Nanobody design against the S4 domain of a tyrosine–tRNA ligase

The target was the S4 RNA-binding domain of tyrosine–tRNA ligase from Lachnoclostridium phytofermentans, the enzyme that attaches tyrosine to its tRNA.

Target sequence: IDLITMMIDAKLATSRSDARRNIEQGGVSVNDVKVTDFARKFKSNDFNDDGALLVKKGKKAYHLFRA

Starting nanobody, 126 residues: QVQLVESGGGLVQAGGSLRLSCAVSGRTSSIRQLGWFRQAPGKEREFVATIFYHSDITLYADSVKGRFTISRDTAKNMVFLQMNSLKIEDTALYYCAVSLTDTFNLDYVLRLFDYWGQGTQVTVSS

Here is the predicted structure of the unmutated complex.
Amino acid sequence: IDLITMMIDAKLATSRSDARRNIEQGGVSVNDVKVTDFARKFKSNDFNDDGALLVKKGKKAYHLFRA
Amino acid sequence: QVQLVESGGGLVQAGGSLRLSCAVSGRTSSIRQLGWFRQAPGKEREFVATIFYHSDITLYADSVKGRFTISRDTAKNMVFLQMNSLKIEDTALYYCAVSLTDTFNLDYVLRLFDYWGQGTQVTVSS
């Protein structure tokens, strides 16, 4: 699943363009690692030890994706 | 369908510590987050800390980071708030709360929590 789709599903972005802009500007992290590649996709082995991907946008917004 | 009962509040001198407990019962299978909030007289209820259920992931308000620790005991359906280095401005009614969503956004966090306890008072004196 790609990061843009994840952000839209989590309501961290209002559109694909909004998501791409936030990613490219360095405002998005996944499991505490900044991601600037808007085409980045996540697979089962990317989930942490608790089976989760924590997506952070800015300083105030988070969503936890579970396996 | 979730019931929350807070305990452990009291009077403590500045620089002291307290541990708050929250007993959680009812339909616990839908819980996604367990959190602590507080409300001082004349102020709006504010976020303190949350823990995502079945994980080690925690988030804290900037004003308490490094001083407060949220934790849970899965076997007993309890959540805790360890409060160290207490300050007079920590005086408030502390609420335990449950969210049914894996979403967190500080700008509307109060809308993300569906079930609330009655609160336990923490009073920090000089």

Numbering ran sequentially along each chain, without an antibody scheme. The site lay mainly on the target's strands, where L54, Y62 and L64 offered a hydrophobic surface, with charged D50, K60 and R66 nearby. The starting binder's CDR3 made backbone hydrogen bonds to target K60, Y62 and L64, while CDR2 lay against the hydrophobic residues and D50.

All structures, and all verdicts on whether binding rose, fell or held, were computed rather than measured. Each trial started from the parent sequence, meaning the best design up to that point. Replacements always refer to the binder.

1. F104L replaced a CDR3 phenylalanine that rested on target Y62 and shared a backbone hydrogen bond with it. The variant was predicted to bind better and became the parent sequence. Leucine kept both interactions, so the contacts did not explain the gain.

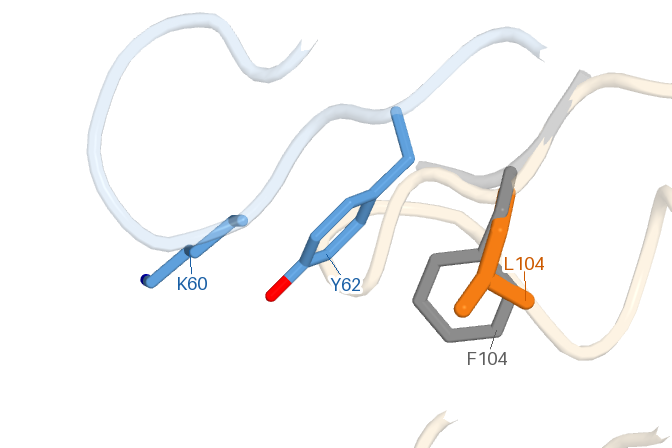
F104L near target K60 and Y62, with the old side chain gray, the new one orange and target residues blue. In every panel, a dashed line is a polar contact in that particular model; the text counts only contacts that most of the models share.

2. L59M exchanged a CDR2 leucine lying against target Y62. Computed binding went down. Methionine met the same tyrosine, but its more flexible chain may have been costlier to hold in place.

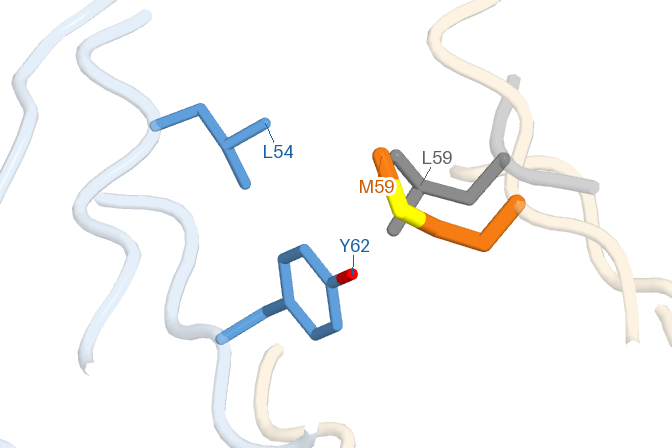
L59M beside target L54 and Y62.

3. Y53S/L59F/L106F spanned CDR2 and CDR3. Y53 had a backbone hydrogen bond to target R66, L59 touched target Y62, and L106 met target K60 through backbone pairing and packing. The combination came out ahead in the prediction and was carried forward. Those contacts survived, while F59 also reached target L54 and F106 reached target Y62. Binder R32 gained a backbone hydrogen bond to target R66, though binder L104 stopped packing against the tyrosine. The new rings plausibly covered more hydrophobic surface, but no single replacement could be credited.

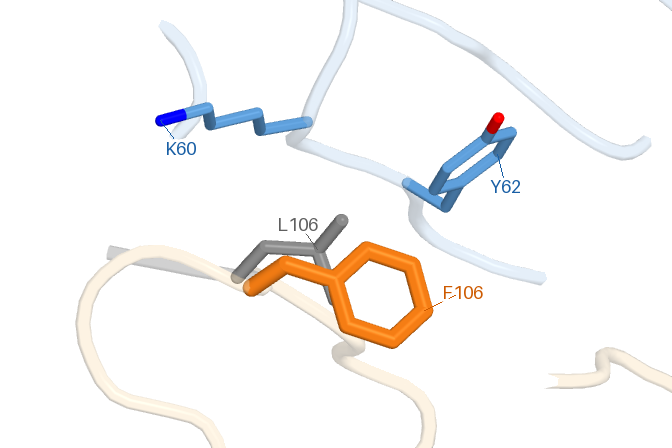
L106F beside target K60 and Y62.

4. S55A/F59S altered a serine touching target D50 and the ring spanning target L54 and Y62. The pair was predicted to diminish binding. A55 still met target D50, but S59 only grazed target Y62, suggesting that lost hydrophobic contact contributed.

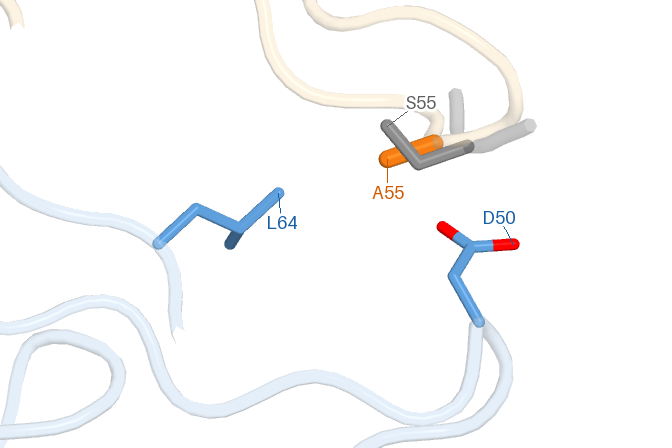
S55A with target D50 and L64.

5. S53Y/F59E changed a serine hydrogen-bonded to target R66 and, again, the ring on target L54 and Y62. Computed binding fell sharply. Y53 kept the backbone bond, while E59 stayed against target Y62, lost target L54 and formed a salt bridge with target K56. That bridge may not have repaid the cost of placing a carboxylate on a hydrophobic surface, although Y53 could also have contributed.

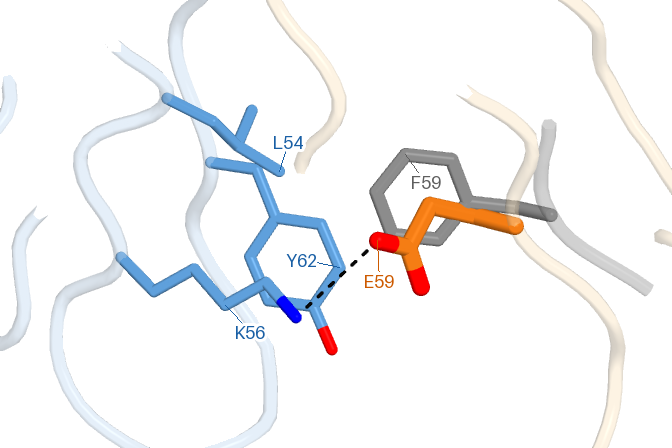
F59E among target L54, K56 and Y62.

6. R32H/F52L/H54G involved a CDR1 arginine with a backbone bond to target R66, a phenylalanine on target L64, and a histidine brushing target D50 and R66. The variant was predicted to bind far worse. L52 touched target Y62 and L64, but H32 scarcely reached target R66 and G54 had no stable partner. Binder S55 and F106 also lost packing, suggesting a broader loosening, perhaps aided by glycine's flexibility.

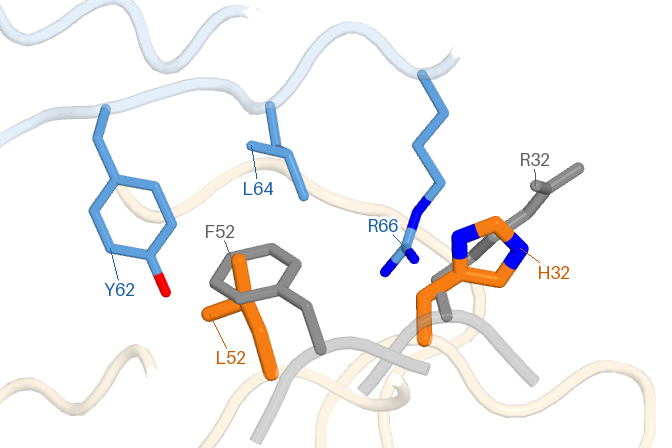
F52L and R32H with target Y62, L64 and R66.

7. F59L/D102R/L104F restored two starting residues and reversed a charge. F59 had covered target L54 and Y62, and L104 had paired with the latter's backbone. D102, in CDR3, had paired with target L64 and formed a salt bridge with target R66. This design came out far behind in the prediction. Backbone pairing persisted and F104 packed against the tyrosine, but the bridge vanished, as did position 59's contact with target L54 and binder R32's hydrogen bond. Setting arginine against arginine was a likely cause.

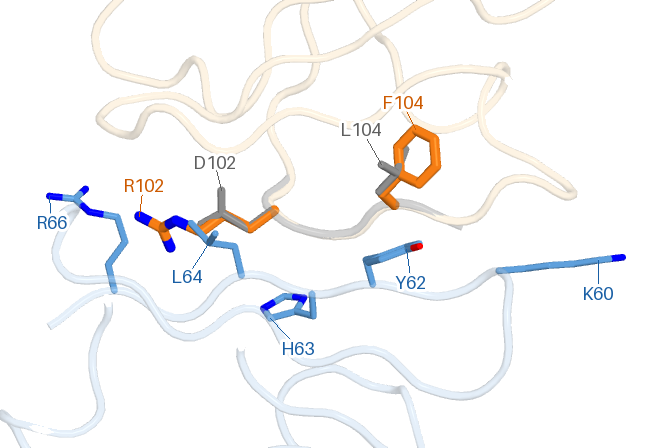
D102R and L104F with target Y62, H63, L64 and R66.

8. R32L/N105D replaced the arginine bonded to the like-charged target R66 and a CDR3 asparagine resting on target A61. Computed binding dropped. L32 kept the backbone bond without the charge repulsion, and D105 still touched target A61, so the contacts left the loss unexplained.

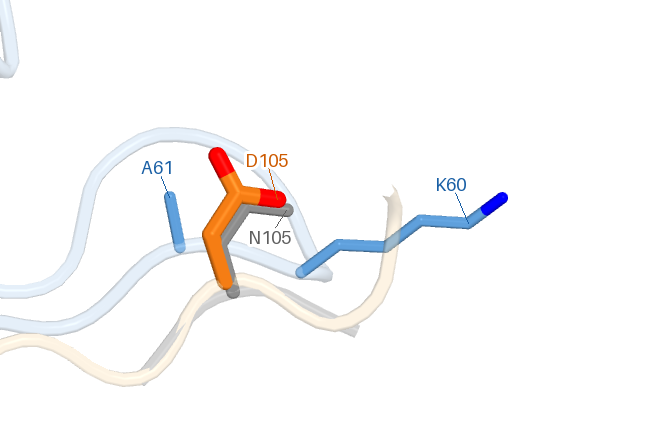
N105D beside target K60 and A61.

9. F52V/S53L/D102N changed residues that respectively packed against target L64, hydrogen-bonded to target R66, and engaged both. The replacements were predicted to diminish binding greatly, and no reliable binding arrangement emerged. A smaller hydrophobic side chain at 52 and a neutral one at 102 may have weakened the same patch together.

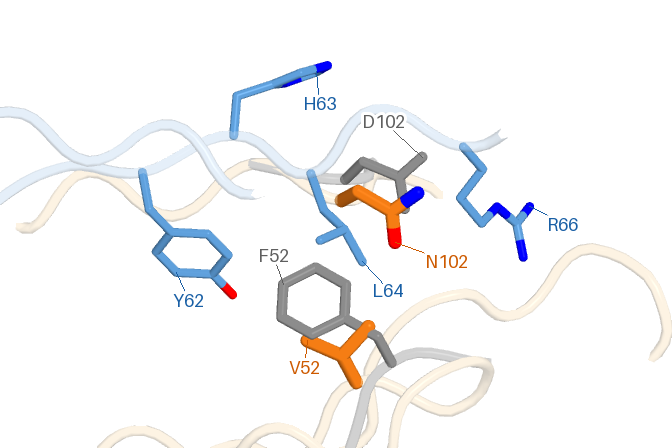
D102N and F52V with target Y62, L64 and R66.

10. D56E/D102E lengthened two acids, the first with a backbone bond to target D50, the second bridging to target R66. The variant was predicted to bind worse. E102 retained the salt bridge and backbone pairing but no longer packed against that arginine. E56 had no lasting contact, and binder R32 lost its hydrogen bond. With charge conserved, the extra length at either position probably fitted less well.

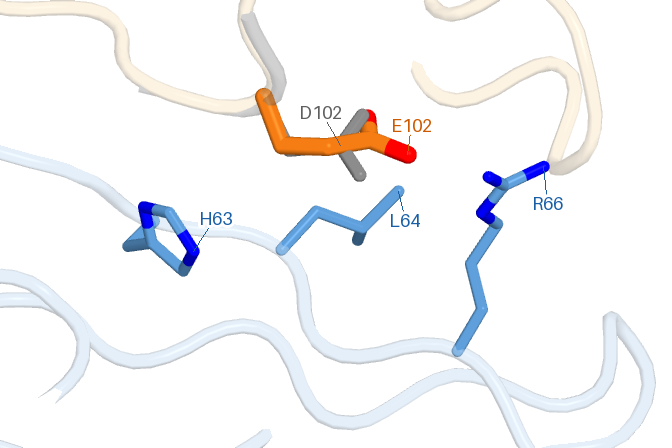
D102E beside target H63, L64 and R66.

11. S53W/L104F/F106L altered residues with backbone bonds to target R66, Y62 and K60, respectively; F106 also lay against the latter two. The design came out behind in the prediction. W53 made no consistent contact, binder R32 lost its hydrogen bond, and L106 fell short of target Y62. New contacts to that tyrosine from binder Q33, F52 and F104 apparently did not compensate.

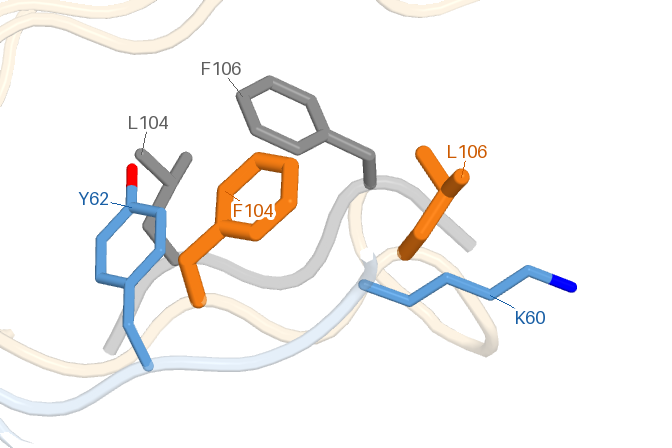
L104F and F106L with target K60 and Y62.

12. D102S changed only the aspartate that paired with target L64 and bridged to target R66. Computed binding went down steeply. Serine preserved the backbone bond and packing with target L64, but the salt bridge disappeared, along with binder R32's hydrogen bond. This isolated replacement pointed to the carboxylate as an anchor for the interface.

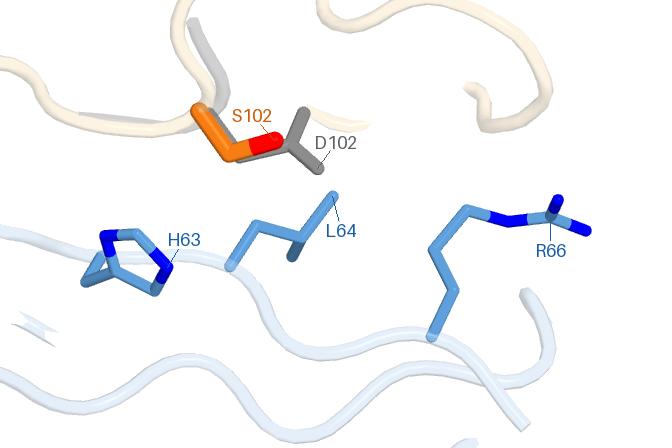
D102S beside target H63, L64 and R66.

13. S55H/D102E/F106K replaced the serine on target D50, the acid at target R66 and the ring on target K60 and Y62. The variant was predicted to bind much worse and could not be placed with confidence. E102 had supported a salt bridge in trial 10, so crowding by H55 or repulsion between K106 and target K60 may have added to the damage.

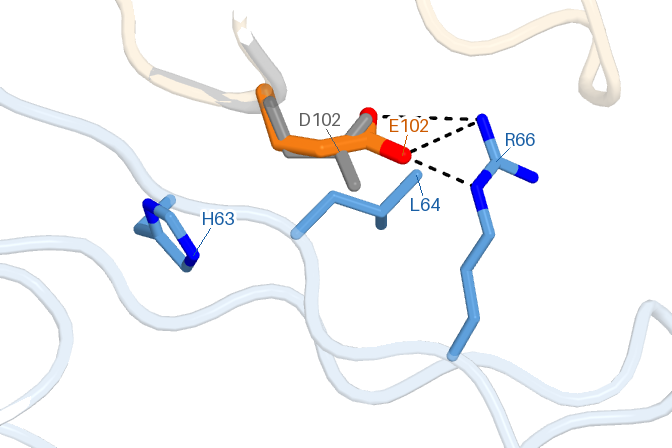
D102E with target H63, L64 and R66.

14. D102H/L104V changed the residues paired with the backbone of target L64 and Y62, including the acid facing target R66. It came out far behind in the prediction, with no dependable model of the complex. Removing the negative charge was a plausible cause, though valine's effect could not be separated.

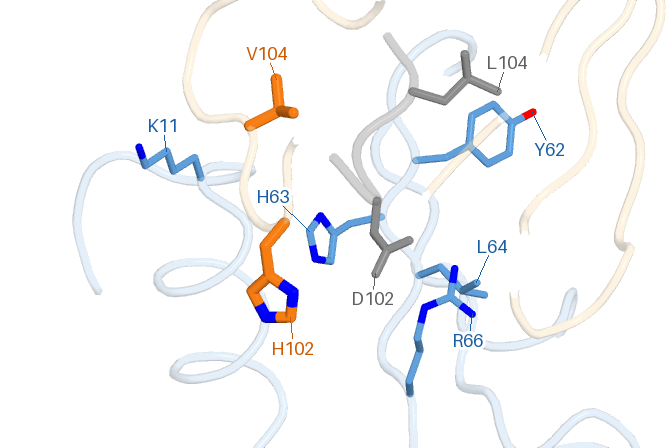
D102H and L104V, overlaid on the parent's pose, with target Y62, L64 and R66.

15. H54L/D107S replaced the CDR2 histidine that brushed target D50 and R66, and a CDR3 aspartate salt-bridged to target K60. The pair was predicted to boost binding and joined the parent sequence. Binder L54 settled against target A52 and R66, and binder S55 gained a hydrogen bond to target D50. S107 hardly touched target K60, and binder F59 lost contact with target L54. Better seating around positions 54 and 55 may have outweighed those losses.

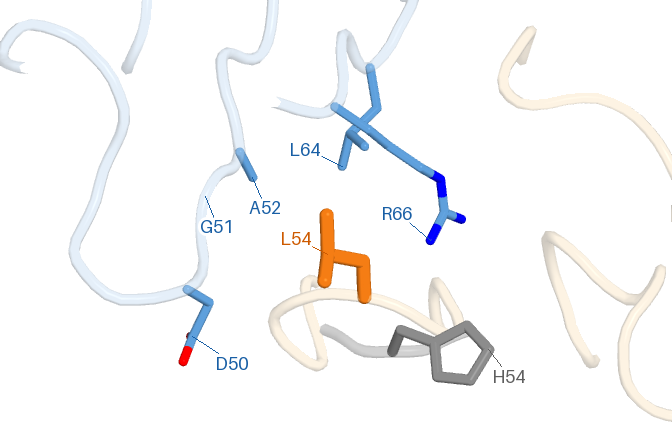
H54L among target D50, A52, L64 and R66.

16. D102G/L104F/S107T altered the acid bridging to target R66, the leucine paired with target Y62 and the serine grazing target K60. Computed binding plunged, and the binder's placement was uncertain. Glycine removed the carboxylate and freed the backbone, either of which could have unsettled CDR3.

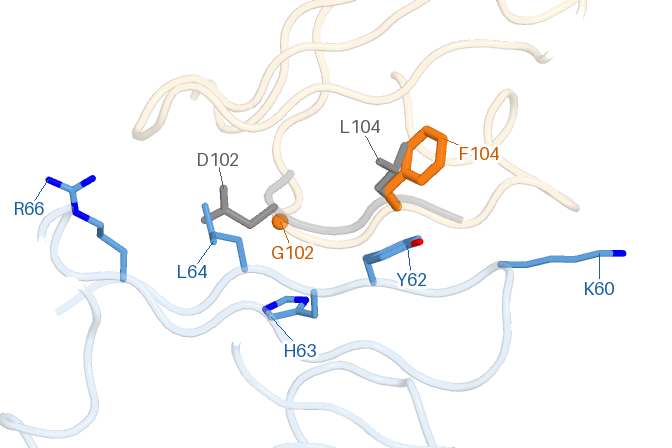
D102G and L104F with target K60, Y62, L64 and R66.

17. L104F alone restored the starting residue at a position backbone-bonded to target Y62. Predicted binding was essentially unchanged, and the parent sequence kept leucine. Phenylalanine retained the bond and added packing against the tyrosine, to no clear benefit. Leucine's advantage in trial 1 therefore seemed to depend on the surrounding sequence.

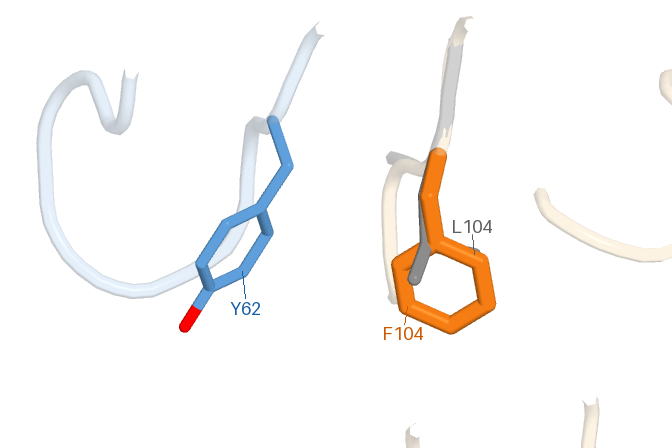
L104F beside target Y62.

18. N105Y replaced the asparagine resting on target A61. The variant was predicted to bind worse. Tyrosine kept that contact, reached target L12 and hydrogen-bonded to the backbone of target A10 and K11. These added contacts did not account for the decline.

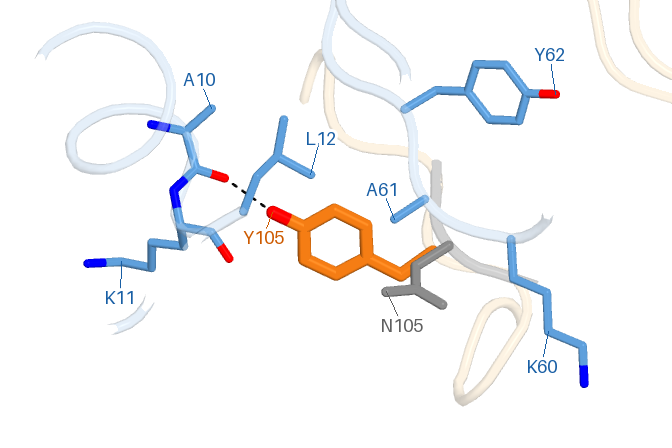
N105Y among target A10, K11, L12 and A61.

19. L54R/L104H changed the binder leucine lying on target A52 and R66 and the one paired with target Y62. The replacements were predicted to diminish binding severely, leaving no trustworthy pose. R54 may have been repelled by target R66, although histidine's share was unknown.

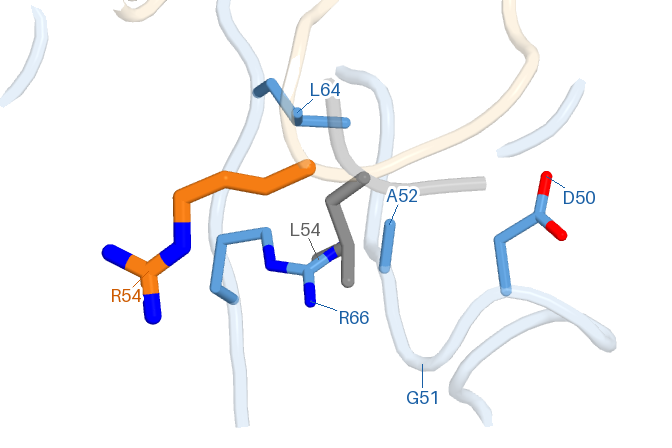
L54R among target D50, A52, L64 and R66.

The best design came from trial 15. It carried Y53S/H54L/L59F/F104L/L106F/D107S, had a confidently modelled interface, and was predicted to bind far better than the starting nanobody.

Final sequence: QVQLVESGGGLVQAGGSLRLSCAVSGRTSSIRQLGWFRQAPGKEREFVATIFSLSDITFYADSVKGRFTISRDTAKNMVFLQMNSLKIEDTALYYCAVSLTDTLNFSYVLRLFDYWGQGTQVTVSS

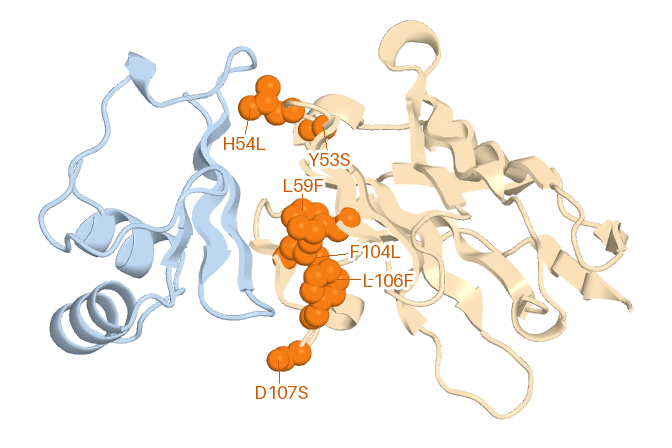
The final complex, with the target pale blue, the binder pale orange and side chains that differ from the start as orange spheres.

The predictions favored a CDR3 whose backbone paired with target L64, Y62 and K60 through positions 102, 104 and 106, with T103 hydrogen-bonded to target H63. The clearest side-chain preference was aspartate at 102, facing target R66: every variant without an acid there fared far worse. By contrast, the salt bridge from 107 could be given up, at least alongside H54L. Position 104 accepted leucine or phenylalanine, and 105 favored asparagine over tyrosine.

Around that core, the favored binder placed hydrophobic F52 on target L64, L54 on target A52 and R66, I57 on target L54, and F59 and F106 on target Y62. Small serines at 53 and 55 supplied hydrogen bonds, the first to target R66 and the second to target N48 and D50. Though much of the evidence came from combined replacements, the predictions argued against positive charge at binder positions 54, 102 or 106, a smaller side chain at 52, and serine, glutamate or methionine at 59.